Changing a minibinder against UPF0235 protein D6731_14065

A lone phenylalanine sits among arginines at the site considered here on UPF0235 protein D6731_14065, from a Planctomycetota bacterium. Its designed partner is a helical minibinder of 93 residues.

Target sequence: MSGRLELVPSDSGVLVRVAARPGAARSAIQGVLGGALKVAVAAPPEKGKANKELTRFLARRLGVRRAQVSLVSGEASRSKTIRIDGLCEAEVRARLADPG

Starting binder sequence: MSLAEARRRFEEFFEGFYRLIAAALKAEDYELAYAIVDELFRASRRISRGLTVEQIQLFYYLNFKMYERLLDDYPEGFEEYLDEAEEEEAAAQ

Backbone model:
Amino acid sequence: MSGRLELVPSDSGVLVRVAARPGAARSAIQGVLGGALKVAVAAPPEKGKANKELTRFLARRLGVRRAQVSLVSGEASRSKTIRIDGLCEAEVRARLADPG
Amino acid sequence: MSLAEARRRFEEFFEGFYRLIAAALKAEDYELAYAIVDELFRASRRISRGLTVEQIQLFYYLNFKMYERLLDDYPEGFEEYLDEAEEEEAAAQ
């Protein structure tokens, strides 16, 4: 783990940079790199499938409704910005931490 | 509450929701499954307000493990019906 996850406050929640890696067998957080959350995504890269799976996965991982997670930028890029509504920075950080 | 006591209580909580959701999915009653998931969000929000940081970590780790178990046990219908219904509701707003 190469550093602390960078979380940026927004009007309704928090922005998170995500380095997405499509084509995985199972979606999983793989760590933090350069302030960005590394996420393996269990979907192919094309036609927005990886973007849908990424946001579904993060919603489930954070325990929030699907509508609270949206792609702000990077639709065609592995480097994406995700907005998480309804949680503050401390809550996102706590929920994304693994217990041991 | 100690972390060990919290773990036992959270495990019982998520096992209960797993069983209810699984029963609805087995019955192919996806509207019921979605309603149970909606109740899970409401109950989780209430419970999490009183938790320490370490308890929040454990609670949401166990929540995610329950979803992984549901996806493993019901892979064909879960994502298509439950996630799609929630996505459609969000788009309608």

Every structure and binding outcome below is a computed prediction, with no measurement behind it. In the starting model, binder helix 3 runs past target Phe57, Arg60 and Arg61, reaching Arg26 at one end and the target's C-terminal stretch at the other. Helix 2 meets the target loop from Gly63 to Arg65, and helix 4 lies by target Arg56 and Arg66. Each design makes one change to the binder and is compared with the best design so far, initially the starting sequence.

1. Is the variant with Leu71Pro, in helix 3, expected to bind less well than the starting design? Result: Yes, much weaker binding is predicted. Neither residue keeps a steady hold on the target, but salt bridges from binder Asp72 to target Arg26 and from binder Glu79 to target Arg56 disappear. Proline lacks a backbone hydrogen-bond donor and probably distorts the helix.

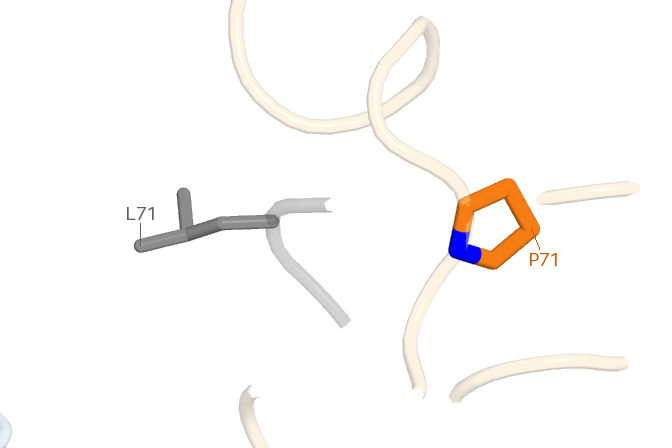
Leu71Pro, with the old binder laid onto the new pose, the old side chain gray and the new one orange; target residues, otherwise blue, are too distant to draw. Only one of the repeated predictions is pictured each time, with dashes for its possible hydrogen bonds; the description keeps to bonds found in a majority of the models.

2. Is binding gained or reduced with Phe41Asn, in helix 2? Result: Reduced, in the prediction. The ring rests against target Gly63, Val64 and Arg65, whereas asparagine only grazes Arg65. New contacts elsewhere, including a hydrogen bond from binder Tyr34 to target Arg65, apparently cannot replace the ring's fit against this loop.

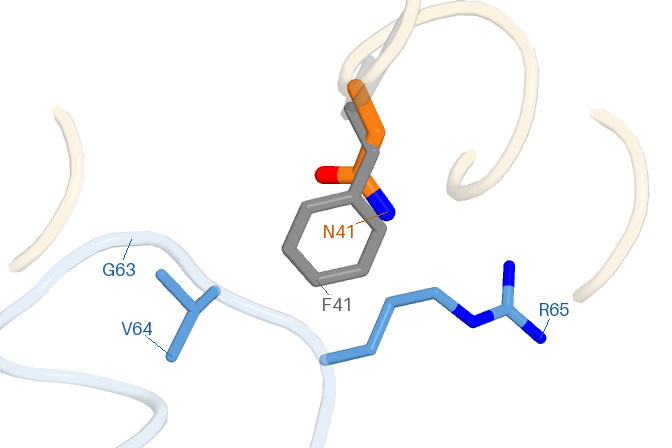
Phe41Asn beside target Gly63, Val64 and Arg65.

3. Is binding lower or higher after Asn63Gln, in helix 3? Result: Neither; predicted binding is essentially the same. Asparagine brushes target Arg60 and Gly63, and the longer glutamine brushes only Gly63, so little seems at stake. Contacts gained elsewhere bring no clear benefit, and the change is not kept.

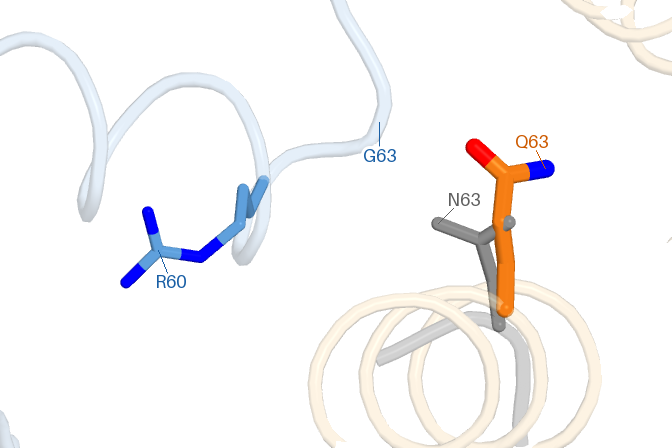
Asn63Gln with target Arg60 and Gly63.

4. Evaluate Gln57Phe, in helix 3: better binder, worse binder, or equivalent? Result: A far worse binder is predicted. Glutamine lies against target Ala94 and Ala97. A rigid ring may be too bulky there, but the variant cannot be placed reliably on the target, so its contacts are unknown.

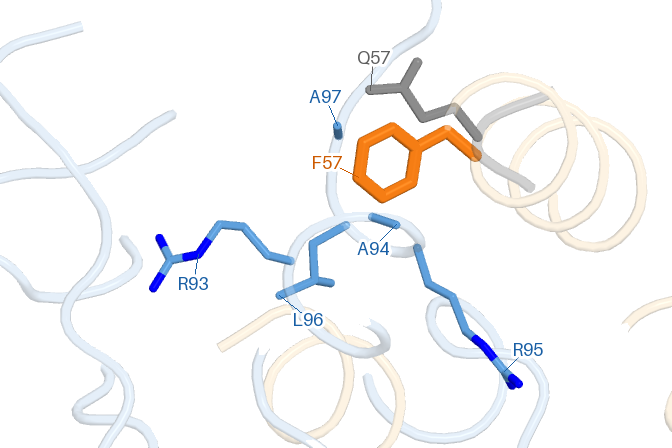
Gln57Phe laid onto the earlier design's pose, with target Arg93, Ala94, Arg95, Leu96 and Ala97.

5. What verdict would you give Tyr74Phe, in a binder loop? Result: Favourable; predicted binding goes up. The change removes a hydroxyl, and neither ring contacts the target consistently. Elsewhere, binder Leu71 settles against target Arg60, binder Glu80 replaces Glu79 in a salt bridge to target Arg56, and binder Glu86 hydrogen-bonds to the backbone of target Ala67. The benefit may come indirectly, from how helices 3 and 4 sit. Tyr74Phe is carried forward.

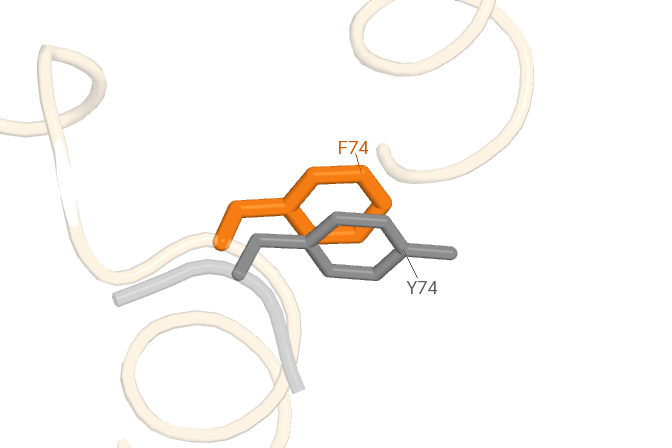
Tyr74Phe, with no target residue near enough to draw.

6. Is the variant with Glu86Asp, in helix 4, expected to bind less well than the best design so far? Result: No, comparable binding is predicted. The shorter acid still rests on target Arg66 and hydrogen-bonds to its backbone, but loses the bond to target Ala67. That bond appears dispensable, or is offset by new packing of binder Asp83 against target Arg56. Glu86 stays.

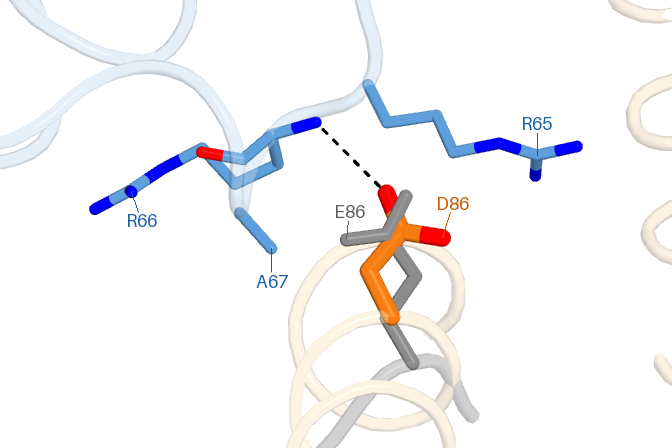
Glu86Asp beside target Arg65, Arg66 and Ala67.

7. Is binding gained or reduced with Leu71Glu, in helix 3? Result: Reduced, as modelled. Leucine's packing against target Arg60 gives way to a salt bridge with target Arg56, while binder Glu80 and Asp83 lose their own bridges to that arginine. The new acid seems to compete for a partner already taken, at the cost of a nonpolar contact.

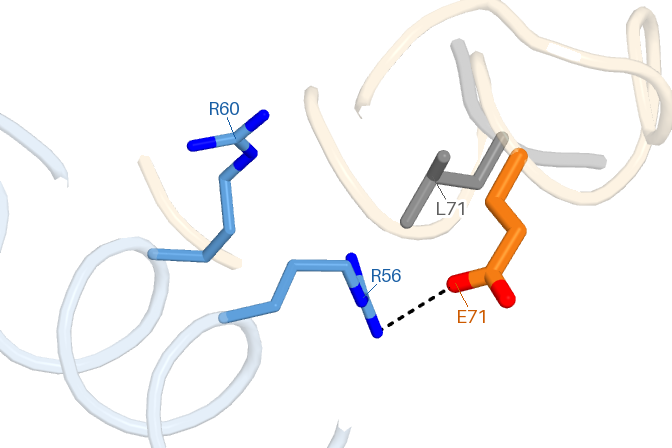
Leu71Glu with target Arg56 and Arg60.

8. Is binding lower or higher after Arg42Thr, in helix 2? Result: Neither; it is expected to be essentially the same. Binder Arg42 holds a positive charge near target Arg65, and threonine makes no lasting contact. Removing the like charge brings no evident reward, perhaps because water screens the repulsion. Arg42 stays.

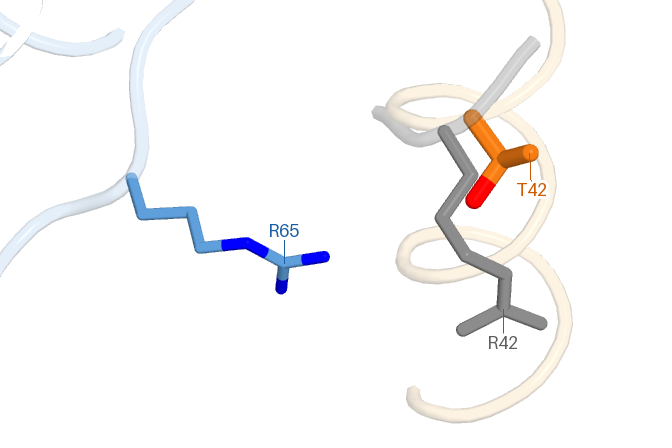
Arg42Thr near target Arg65.

9. Evaluate Tyr61Phe, in helix 3: better binder, worse binder, or equivalent? Result: Equivalent, by prediction. Both rings lie against target Pro99. Aromatic faces pair well with proline rings, and the hydroxyl seems to add little here. The change is not kept.

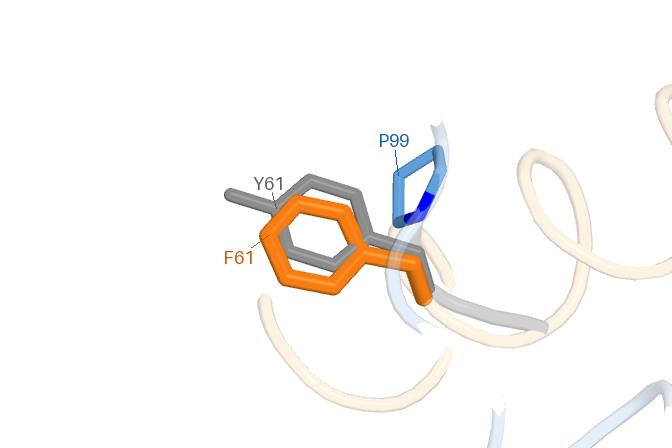
Tyr61Phe beside target Pro99.

10. What verdict would you give Asp72Met, in helix 3? Result: Strongly unfavourable; predicted binding goes far down. Aspartate forms a salt bridge with target Arg26, while uncharged methionine finds no stable partner. Binder Leu71 also leaves target Arg60. Some like-charge encounters vanish too, but the lost bridge and packing probably outweigh that relief.

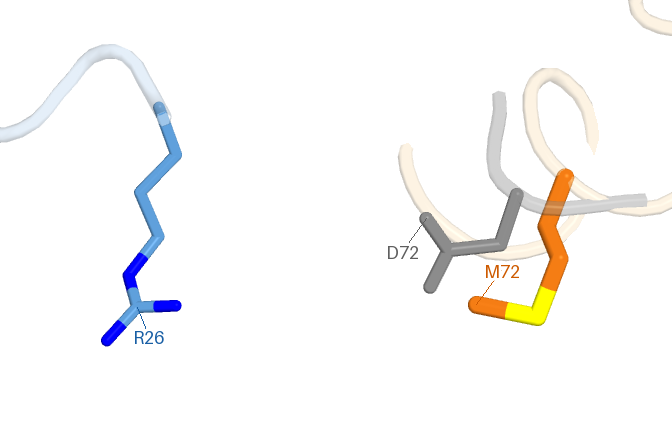
Asp72Met with target Arg26.

11. Is the variant with Phe64Gln, in helix 3, expected to bind less well than the best design so far? Result: Yes, weaker binding is predicted. The ring spans target Phe57, Arg60 and Arg61; glutamine touches only Arg61, with which it forms a hydrogen bond. Binder Glu68 also loses its bridge to target Arg26 as surrounding contacts shift. An amide seems a poor substitute for a broad nonpolar face in this patch.

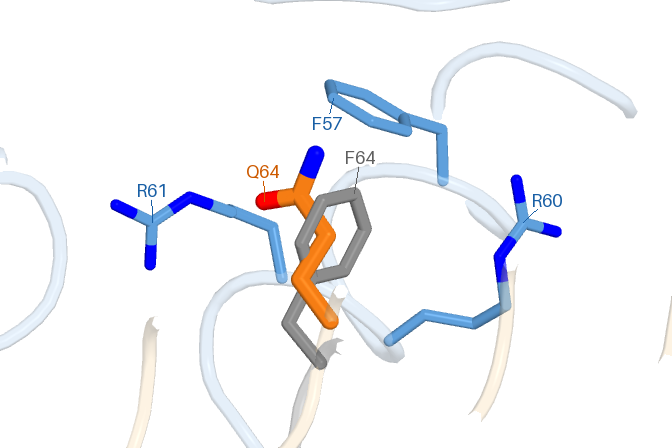
Phe64Gln among target Phe57, Arg60 and Arg61.

12. Is binding gained or reduced with Asp83Asn, in helix 4? Result: Greatly reduced, in the prediction. Aspartate's salt bridge with target Arg56 is lost, and asparagine only skims target Arg60 and Arg66. Binder Glu79 takes over from Glu80 at target Arg56, and binder Leu71 leaves target Arg60. Since the side chain hardly differs in size, the missing charge is the likely cause.

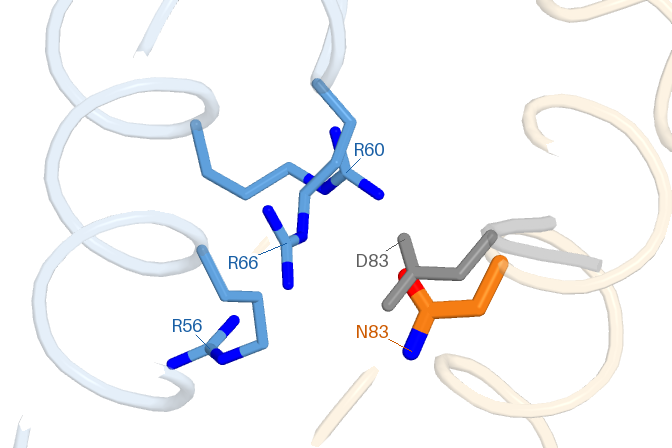
Asp83Asn with target Arg56, Arg60 and Arg66.

13. Is binding lower or higher after Phe41Trp, in helix 2? Result: Far lower, as computed. Tryptophan keeps contact with target Val64 and Arg65 and trades packing against target Gly63 for a backbone hydrogen bond. However, binder Leu71, Glu80 and Glu86 lose contacts with target Arg60, Arg56 and Ala67, respectively. The larger ring may shift the whole binder. Together with the asparagine outcome, this suggests a site suited to phenylalanine's size.

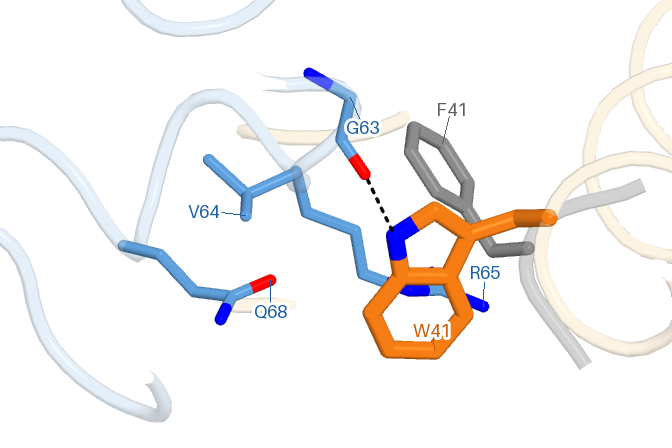
Phe41Trp beside target Gly63, Val64, Arg65 and Gln68.

14. Evaluate Tyr60Leu, in helix 3: better binder, worse binder, or equivalent? Result: A much worse binder is expected. Tyrosine lies against target Gly63 and Arg95 and hydrogen-bonds to the latter. Leucine has neither its reach nor its hydroxyl, a plausible explanation, although the new complex is too uncertain for its contacts to be read.

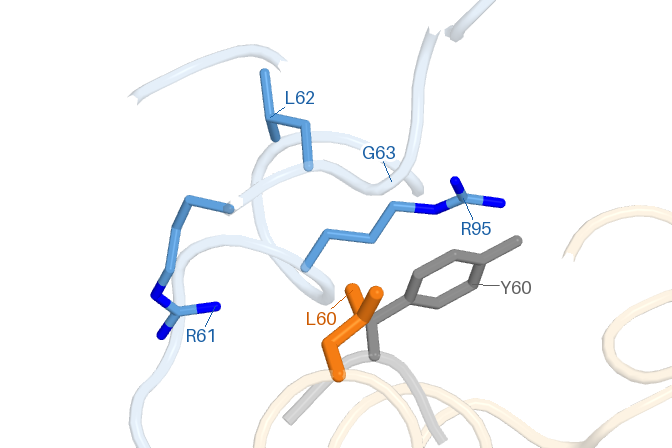
Tyr60Leu with target Arg61, Leu62, Gly63 and Arg95.

15. What verdict would you give Glu31Arg, in helix 2? Result: Favourable; modelled binding goes up. Neither residue has a persistent target contact. Binder Glu79 gains packing against target Arg60, while binder Glu80 loses its bridge to target Arg56 and binder Glu86 its hydrogen bonds to the target backbone. These contacts do not explain the gain. Glu31Arg is carried forward alongside Tyr74Phe.

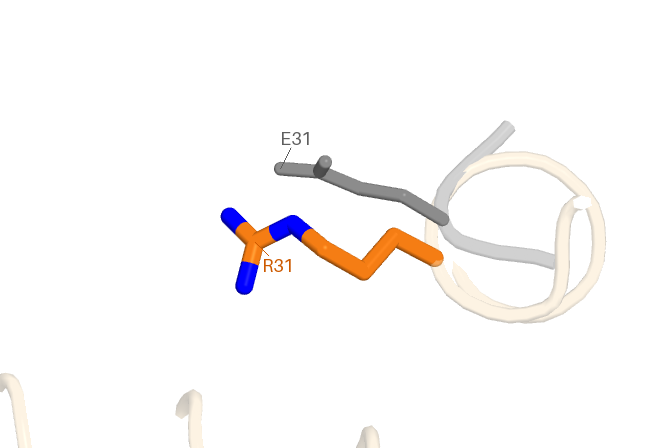
Glu31Arg, with no target residue close enough to show.

16. Is the variant with Gly16Arg, in helix 1, expected to bind less well than the best design so far? Result: No, comparable binding is predicted. Arginine generally suits a helix better than glycine does, but neither engages the target from here, which may be why it matters little. Gly16 stays.

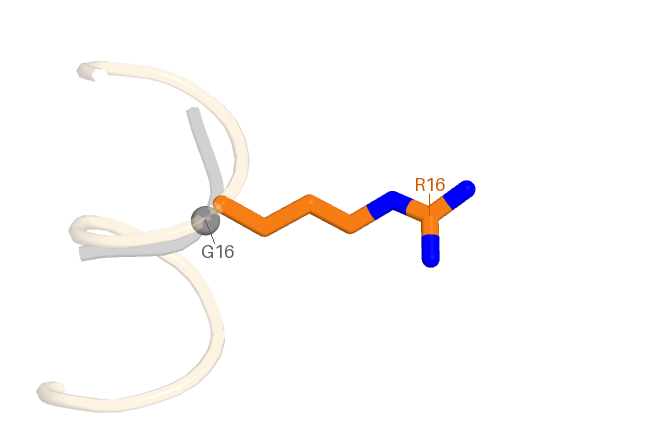
Gly16Arg, with the target too distant to draw.

17. Is binding gained or reduced with Phe64His, in helix 3? Result: Reduced, by prediction. Like glutamine, histidine keeps target Arg61 but gives up target Phe57 and Arg60. Binder Asn63 gains a hydrogen bond to the backbone of target Arg60, and binder Ile56 meets target Ala94, without making up the loss. A smaller, more polar ring apparently covers too little of the patch.

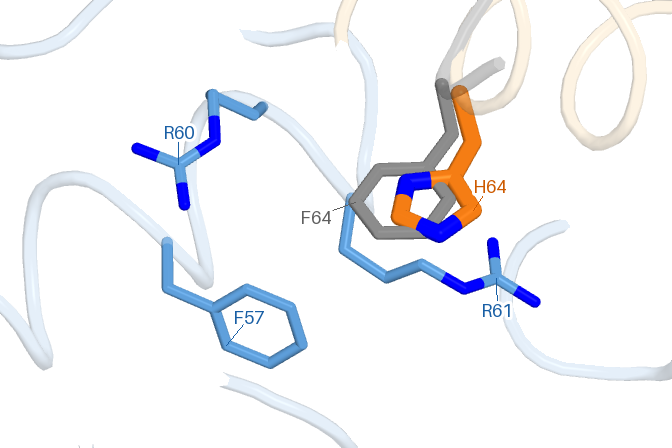
Phe64His among target Phe57, Arg60 and Arg61.

18. Is binding lower or higher after Asp38Asn, in helix 2? Result: Predicted binding is far lower. The salt bridge with target Arg65 becomes a hydrogen bond from a neutral amide. Among other shifts, binder Asp72 loses its bridge to target Arg26 and binder Leu71 leaves target Arg60. As at binder position 83, similar shape without the charge appears insufficient.

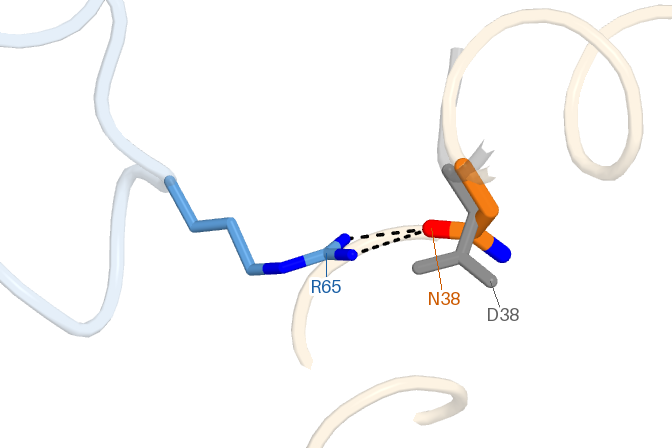
Asp38Asn beside target Arg65.

The best design overall is Glu31Arg/Tyr74Phe. It is predicted to bind far better than the starting design, with a confidently modelled interface, although neither changed residue is in steady contact with the target.

Final binder sequence: MSLAEARRRFEEFFEGFYRLIAAALKAEDYRLAYAIVDELFRASRRISRGLTVEQIQLFYYLNFKMYERLLDDFPEGFEEYLDEAEEEEAAAQ

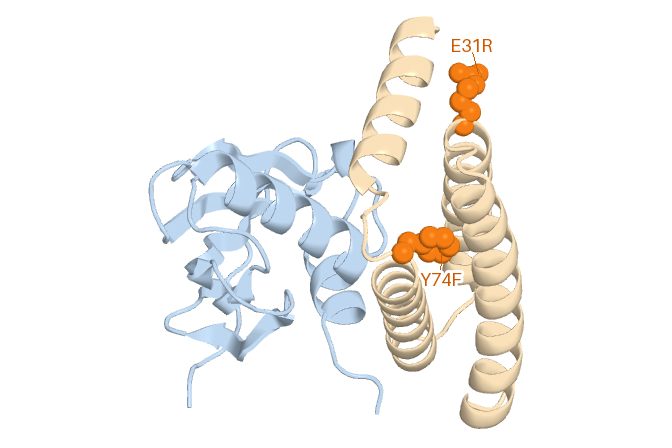
The whole final complex, with the target pale blue, the binder pale orange and the Glu31Arg/Tyr74Phe side chains as orange spheres.

The predictions favor a binder that meets this target's arginines with well-placed acids. Binder Asp38, Asp72 and Asp83 pair with target Arg65, Arg26 and Arg56, respectively, and each neutral replacement tried sharply lowers predicted binding. An extra acid at binder position 71 is disfavored relative to leucine, which rests against target Arg60.

They also favor closely fitted aromatic side chains: binder Phe41 on the target loop from Gly63 to Arg65, binder Tyr60 against target Gly63 and Arg95, and binder Phe64 across target Phe57, Arg60 and Arg61. Binder positions 16, 42, 61, 63 and 86 tolerate the changes tried, while Arg31 and Phe74 appear to help indirectly. On the binder, the predictions argue against neutralizing the paired aspartates, putting smaller or more polar residues in place of those rings, adding the bulk of tryptophan at 41 or phenylalanine at 57, and placing proline at 71 in helix 3.